# Side-chain changes in a minibinder against NinB

The target was the NinB protein from unclassified Caudoviricetes.

Target sequence: MAKKQFQLSRASLKYCIDILTSIVKDDGVFNIEISEWRDRGTDAQRRTYWMWMGEIAQWAIARGLTQEVWSGGKRILVKEWDKDFAHEFVMRYFYPKNEDGSRKSLTTILKDKGDMCHLLDQLVPWCADKGIFLTIPQKHYYWEHRNEQGS

Starting binder sequence: MSKLEERMKRFNNAFEFAKYLVEFGIGGSPELEKLVDEALELLKKIFEKFDKGEVPSEEELEAYFEADDKVEKLFHELRASGKLKKYGKKRRLQ

This is the structural model for those sequences.
């Protein structure tokens, strides 16, 4: 079941009221969630990022790179790269530790659409320099949103 | 838990940044290459002990952690200042 979402502002108030009036005429009971609008990274940006982590992992696998998993001082597994390991490398490559020793997370980057665009923009030439040619998604997803906000 | 056990848990969960910089053919200044060599030599000694069924000391583990952290810190300074260069060809994996 898809949720209905509208942007509520002084300019859209009448429109939102008309929609809500139409909805309640059917005698249903509904939940409404209202939150402050923020310019966030899109679901398309998240999906693009993880697809690219998979492509980096596939490239690593083709070159024979592995990861080693250790427990109790013993090597318990030698396995191929996967998207999660590629993600760990990418985050450490592009983001230093904070001064308190913590690390920036993808969730934090996704809170700001511009930050996510910047990360994605860096990945393309970085990968190309290694011979990794990332699959470019439909153009309008993250390219169309880079300068949209003006705010 | 003993200090050795704490260091071993940290090692088991650590990301080996210097190793993967080399494996990806990512280089920098001669200073960065020196720090990478130091970190990798310490890591090599730790793995040699594991292969013999031995456990590295607290000091060996801490020395590696400090060396790898120095690599990461210098790497980010170079990257932020635009001074990061390709790693030497002899260090790339095929």
């Amino acid at each position: 079941m898809a949720k209905k979402q509208f942007q509520l502002s002084r300019a859209s108030l009448k429109y939102c009221i008309d929609i809500l009036t139409s909805i309640v005429k059917d005698d249903g009971v509904f939940n409404i969630e209202i939150s402050e609008w923020r310019d966030r990274g899109t679901d398309a940006q998240r999906r693009t990022y993880w697809m690219w982590m998979g492509e980096i992992a596939q490239w690593a696998i083709a070159r024979g790179l592995t990861q080693e998993v250790w427990s109790g001082g013993k090597r318990i597994l030698v396995k191929e790269w996967d998207k999660d390991f590629a993600h760990e490398f990418v985050m450490r490559y592009f983001y230093p530790k904070n001064e308190d020793g913590s690390r920036k997370s993808l969730t934090t980057i996704l809170k700001d659409k511009g930050d996510m665009c910047h990360l994605l923009d860096q990945l393309v030439p970085w990968c190309a320099d290694k011979g990794i040619f990332l699959t470019i998604p439909q153009k309008h997803y993250y390219w169309e949103h880079r300068n949209e906000q003006g705010s | 838990m003993s200090k050795l056990e704490e260091r071993m848990k940290r090692f088991n969960n650590a990301f080996e940044f210097a190793k993967y910089l080399v494996e990806f053919g990512i280089g920098g200044s001669p200073e960065l290459e020196k720090l990478v060599d130091e970190a990798l030599e310490l890591l090599k000694k730790i793995f040699e002990k594991f292969d013999k069924g031995e456990v590295p000391s607290e000091e060996e583990l801490e020395a590696y952690f400090e060396a790898d952290d120095k690599v990461e810190k210098l790497f980010h300074e170079l990257r932020a200042s635009g001074k990061l260069k390709k790693y030497g060809k002899k260090r790339r994996l095929q």

All structures and binding effects described here were computed, not measured.

## 1. N13->Y/Y20->N/L43->K/F47->R

Predicted binding by this variant surpassed that of the starting design, making it the current lead. Binder K43 and R47 both formed salt bridges with target E68, whereas L43 had made no stable contact and F47 had rested on target W70. Binder N20 kept Y20's packing against target F89 but gave up W81, F85 and a hydrogen bond to the T66 backbone. Neither N13 nor Y13 engaged steadily.

Charge pairing plausibly helped, but the binder also shifted, and no single change can take the credit.

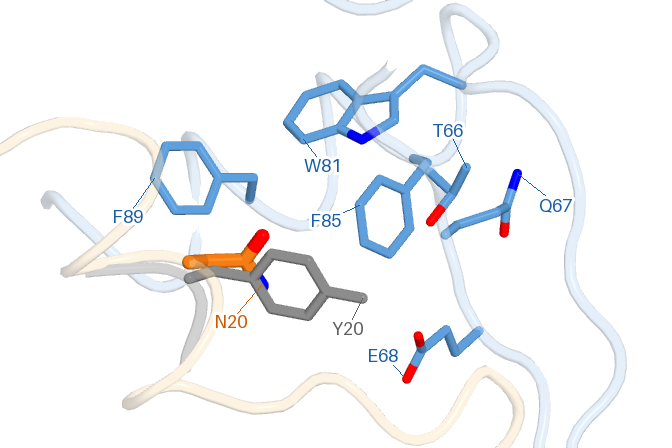
Y20->N near target T66, W81, F85 and F89, with the old side chain gray, the new one orange and target residues blue. In every panel, a dashed line is a polar contact in that particular model; only those that persist from model to model count as bonds in the text.

## 2. E58->D

This change was a predicted improvement on the current lead and was carried forward. Binder position 58, in helix 4, had no consistent target contact with either acid. Binder R79 gained packing against target Y93, but the contacts did not explain why the shorter side chain helped.

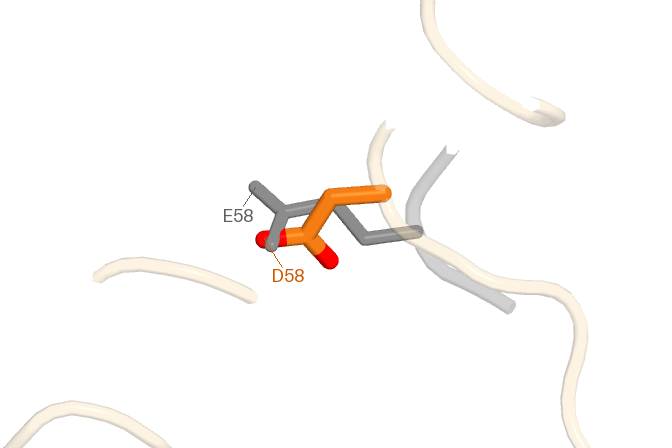
E58->D, with no target residue close enough to draw.

## 3. Y13->P/F24->E/K43->L

Benchmarked against the current lead, this variant ranked lower for predicted binding. In binder helix 2, F24 had sat among target W59, L65, W81, F89, W126 and K130. That largely hydrophobic pocket was a poor chemical match for glutamate, which only grazed W59 and K130.

Binder P13, lacking an amide hydrogen, touched target E88 in place of Y13's backbone hydrogen bond with W70. Binder L43 could not keep the salt bridge to target E68. The pose moved, and any of these losses could have contributed.

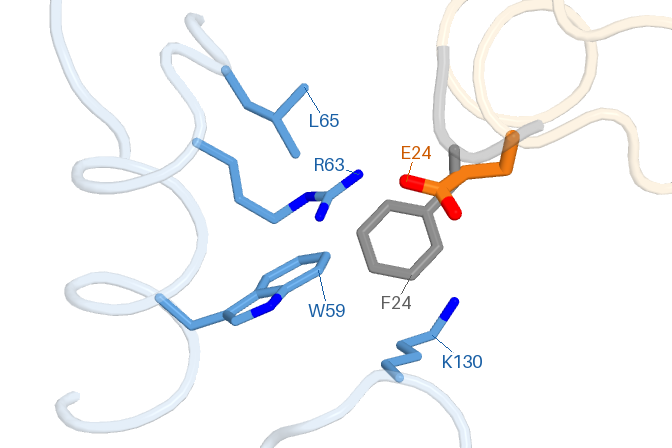
F24->E near target W59, L65 and K130, with the old binder overlaid on the new pose.

## 4. E16->Q/K19->Q/F50->D/H76->P

Modelled binding by this variant trailed far behind that of the current lead, and no reliable complex emerged. Binder E16 and K19 had hydrogen-bonded to target W70 and the T66 backbone, respectively. Binder F50 had covered target W70 and G73 through R75, while binder H76 had bonded to the target R92 backbone. Proline may have distorted helix 4, and aspartate probably replaced an aromatic face poorly.

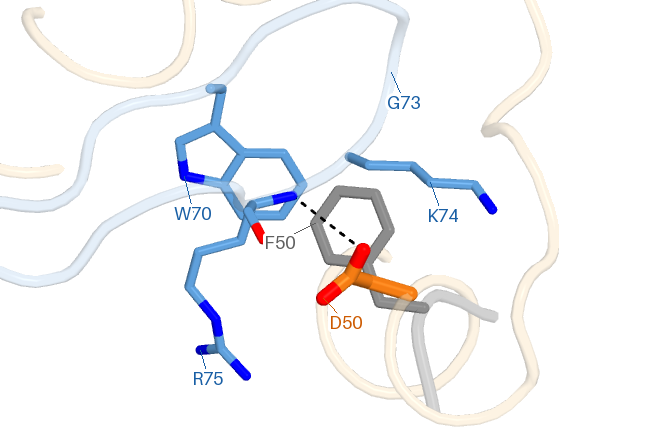
F50->D beside target W70, G73, K74 and R75.

## 5. R7->P/Y13->V/I26->Q/E72->V

These changes brought a large predicted regression from the current lead. With no trustworthy pose, only the old contacts offered clues. Binder Y13 had paired with the target W70 backbone, binder I26 had touched target Y93, and binder E72 had formed a salt bridge with target R103. Binder R7 had no steady contact, but proline there may have disrupted helix 1.

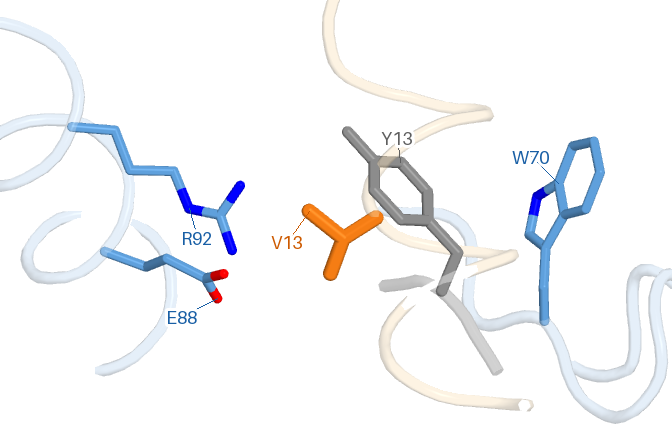
Y13->V near target W70, E88 and R92, with the variant placed on the earlier pose.

## 6. G25->L/E72->L/R79->D

Compared with the current lead, this variant ranked far lower for computed binding and could not be placed reliably. Binder L72 removed the charge facing target R103. Binder R79 had lain against target Y93 and F94 and hydrogen-bonded to Q122, a reach aspartate was unlikely to match. Replacing binder G25 may also have strained its loop.

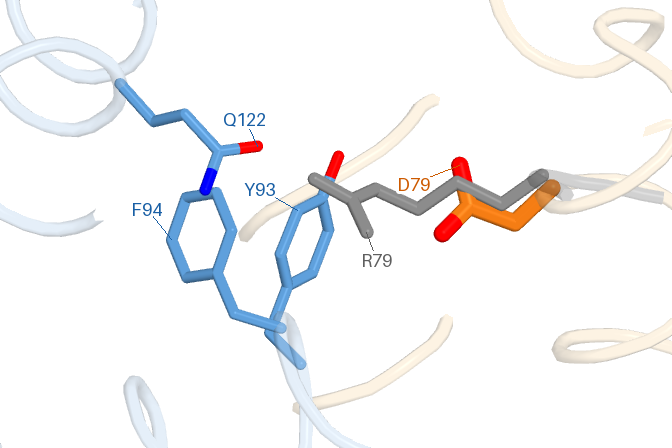
R79->D near target Y93, F94 and Q122, with the variant placed on the earlier pose.

## 7. V55->I

Predicted binding by the V55->I variant resembled that of the current lead, and the change was not kept. This binder loop residue leaned on target K74 either way, so the extra carbon apparently added little.

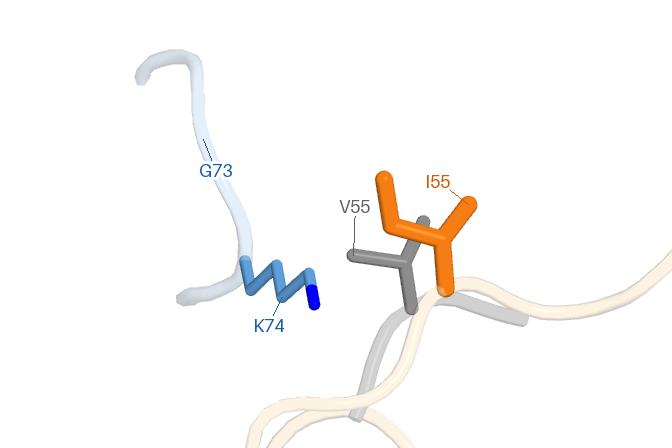
V55->I beside target G73 and K74, with the old binder overlaid on the new pose.

## 8. F15->Q/E16->K/F17->D

This variant was a steep step down from the current lead in modelled binding. Binder F15 had nestled against target F85, E88, F89 and R92, whereas glutamine hydrogen-bonded to W70 instead. Binder K16 formed a salt bridge with target E88, and binder D17 formed one with target R92.

The binder shifted, however, and its F24 lost target W59 and W81. The new charge pairs apparently could not make up for the lost aromatic packing.

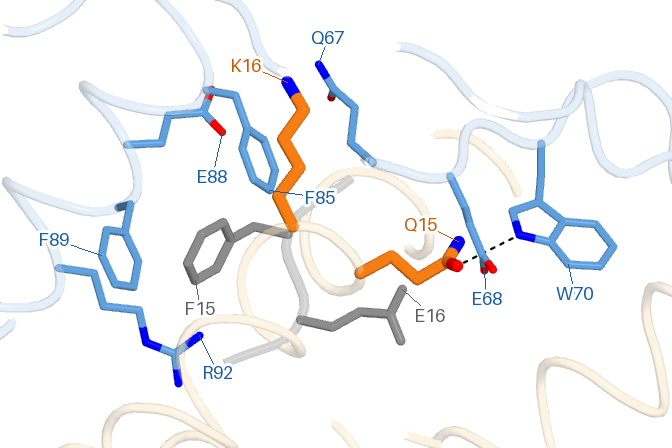
F15->Q/E16->K among target E68, W70, F85, E88, F89 and R92.

## 9. M8->L/F17->W/F65->L

Set against the current lead, this variant ranked lower for predicted binding. Binder L8 touched target W70, S71 and G72, where methionine had only brushed G72. Binder W17 reached beyond target R92 to F89 and Y93. Meanwhile, binder positions 46, 64 and 65 all lost contact with target W70. Loosening that cluster may have outweighed the gains, though the changes were not tested separately.

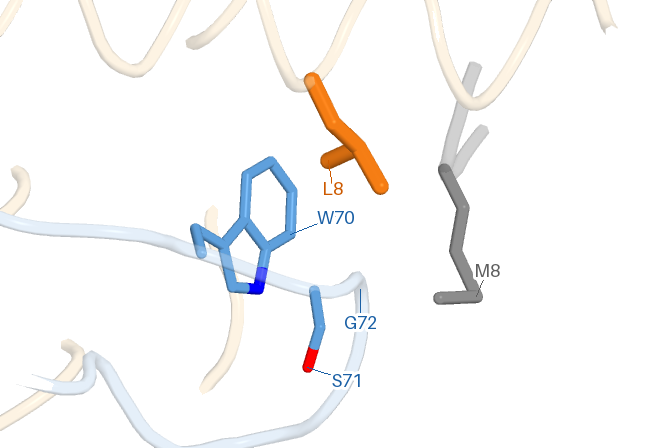
M8->L beside target W70, S71 and G72, with the old binder overlaid on the new pose.

## 10. F11->R

Computed binding by the F11->R variant fell short of that of the current lead. In binder helix 1, F11 had packed against target G72 and made backbone hydrogen bonds with G72 and G73. Arginine instead formed a salt bridge with target D82 and touched D84, which seemed a poor trade for holding the glycine loop.

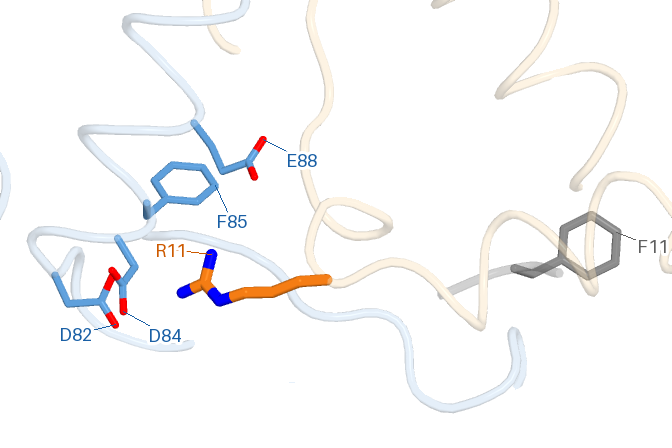
F11->R near target D82, D84, F85 and E88, with the old binder overlaid on the new pose.

## 11. F50->N

This change made essentially no predicted difference, so the current lead stayed. In binder helix 3, asparagine still contacted target W70 and K74, and replaced the ring's packing against G73 and R75 with hydrogen bonds to their backbones. Those bonds may have compensated for its smaller surface. Binder K43 also traded its salt bridge to target E68 for contact with W70.

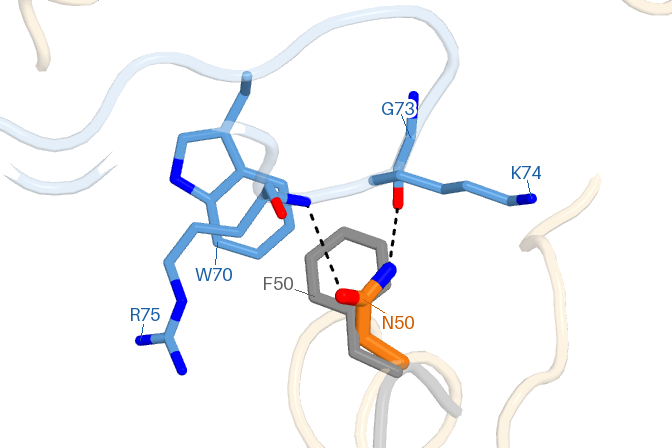
F50->N beside target W70, G73, K74 and R75.

## 12. N12->L/G25->E/E72->S

Benchmarked against the current lead, this variant ranked far lower for modelled binding, with no dependable pose. Binder N12 had only skimmed target W70 through G72, and binder G25 had skimmed target K130. Binder S72 removed the charge that paired with target R103. Losing that pair or the glycine's backbone freedom could explain the drop, but neither was isolated.

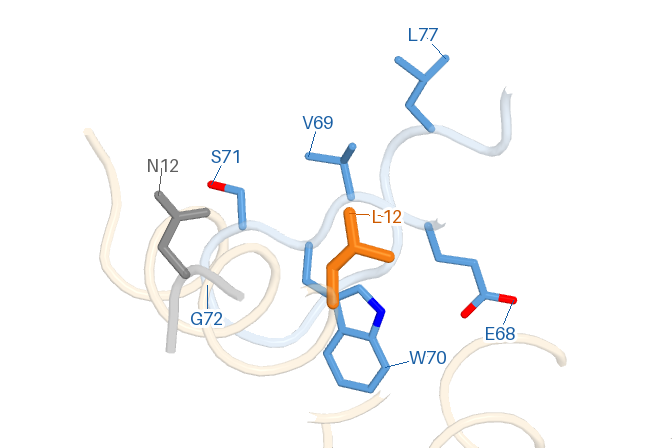
N12->L near target W70, S71 and G72, with the variant placed on the earlier pose.

## 13. F11->E

Predicted binding by the F11->E variant trailed that of the current lead. Glutamate left target G72 and G73 for salt bridges with R92 and R103. Both charges had now fared worse as single changes, which suggested that the cost lay in losing phenylalanine's fit against the loop.

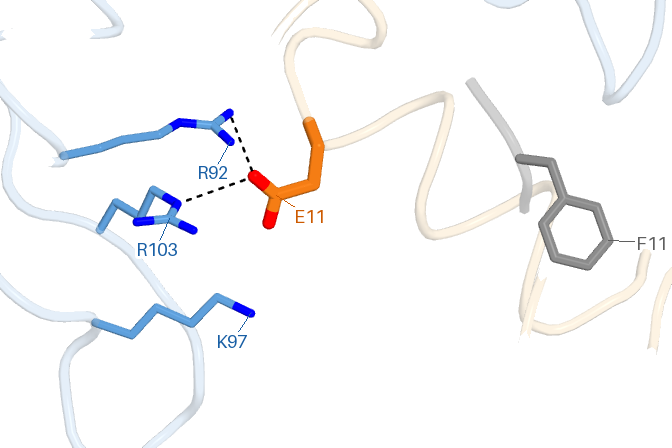
F11->E near target R92, K97 and R103, with the old binder overlaid on the new pose.

## 14. I26->V/E62->D/L74->A

This variant improved on the current lead in computed binding and replaced it. Binder loop residue V26 kept isoleucine's contact with target Y93, while binder positions 62 and 74 had no stable contacts before or after. Elsewhere, binder L21 gained packing against target Y93, and binder N12 gained a hydrogen bond to the target G72 backbone. Smaller side chains may have let the binder settle, but the cause was unclear.

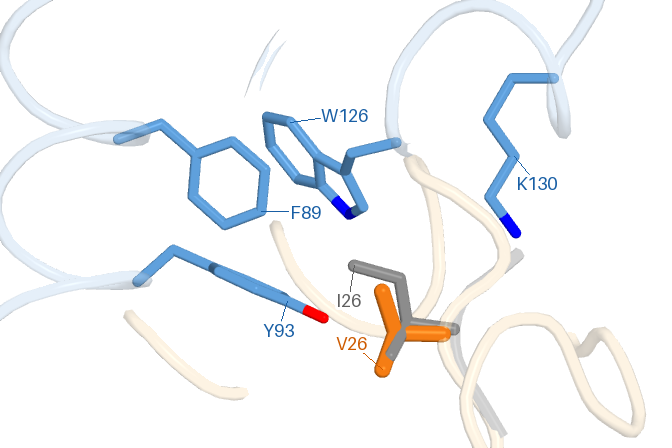
I26->V near target F89, Y93, W126 and K130.

## 15. Y13->D/N20->Y/S29->D/F75->H

Relative to the current lead, this variant ranked lower for predicted binding. Binder Y20 regained target W81, binder H75 added a hydrogen bond to the target Y93 backbone, and binder position 29 remained unengaged. However, binder D13 lost target V69 and the backbone pairing with W70, while binder R7 and F11 lost hydrogen bonds to the target's glycine loop. The weakened backbone network was a plausible cause.

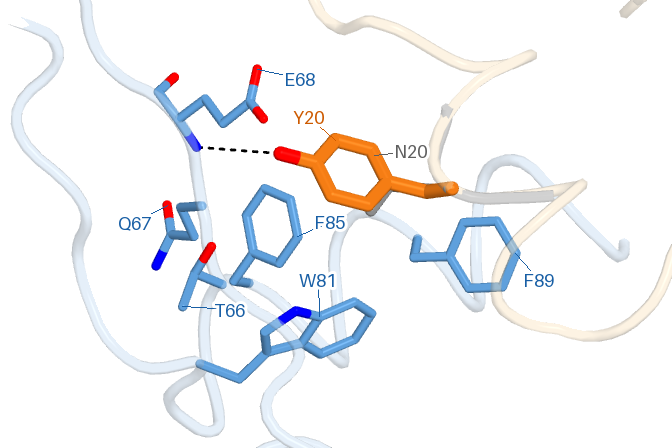
N20->Y near target T66, W81, F85 and F89.

## The best design and what NinB wants

Variant 14 was the best overall, with a confidently modelled interface and far better predicted binding than the start. It carried N13->Y/Y20->N/I26->V/L43->K/F47->R/E58->D/E62->D/L74->A.

Final binder sequence: MSKLEERMKRFNYAFEFAKNLVEFGVGGSPELEKLVDEALELKKKIREKFDKGEVPSDEELDAYFEADDKVEKAFHELRASGKLKKYGKKRRLQ

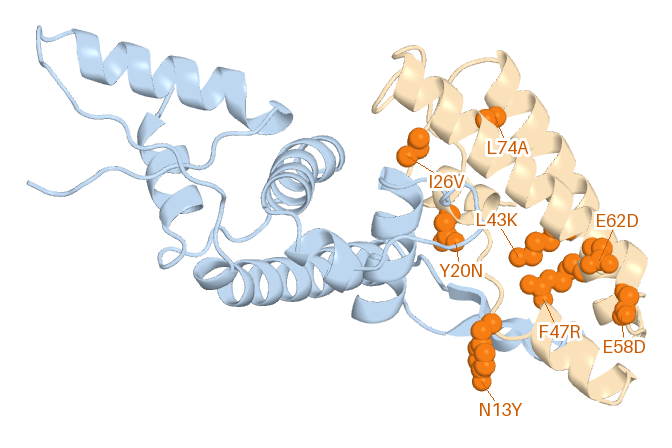
The final complex, with the target pale blue, the binder pale orange and side chains that differ from the start as orange spheres.

The predictions favored aromatic side chains at binder F24, in the pocket around target W59, W81 and W126, and at binder F15, against target F85 and F89. They also favored binder F11 and Y13 pairing with the target backbone from W70 to G73, and binder I46, Y64 and F65 gathered around target W70. Of these, only F11 was tested alone. Binder position 50 accepted either a ring or a hydrogen-bonding amide.

Among polar contacts, the favored design paired binder K43 with target E68 and binder E72 with target R103, and kept binder H76 and R79 around target Y93. Every variant that replaced E72 fared far worse, though always alongside other changes.

The predictions disfavored variants that introduced proline, replaced binder G25, or swapped interface aromatics for charged residues, even when new salt bridges formed.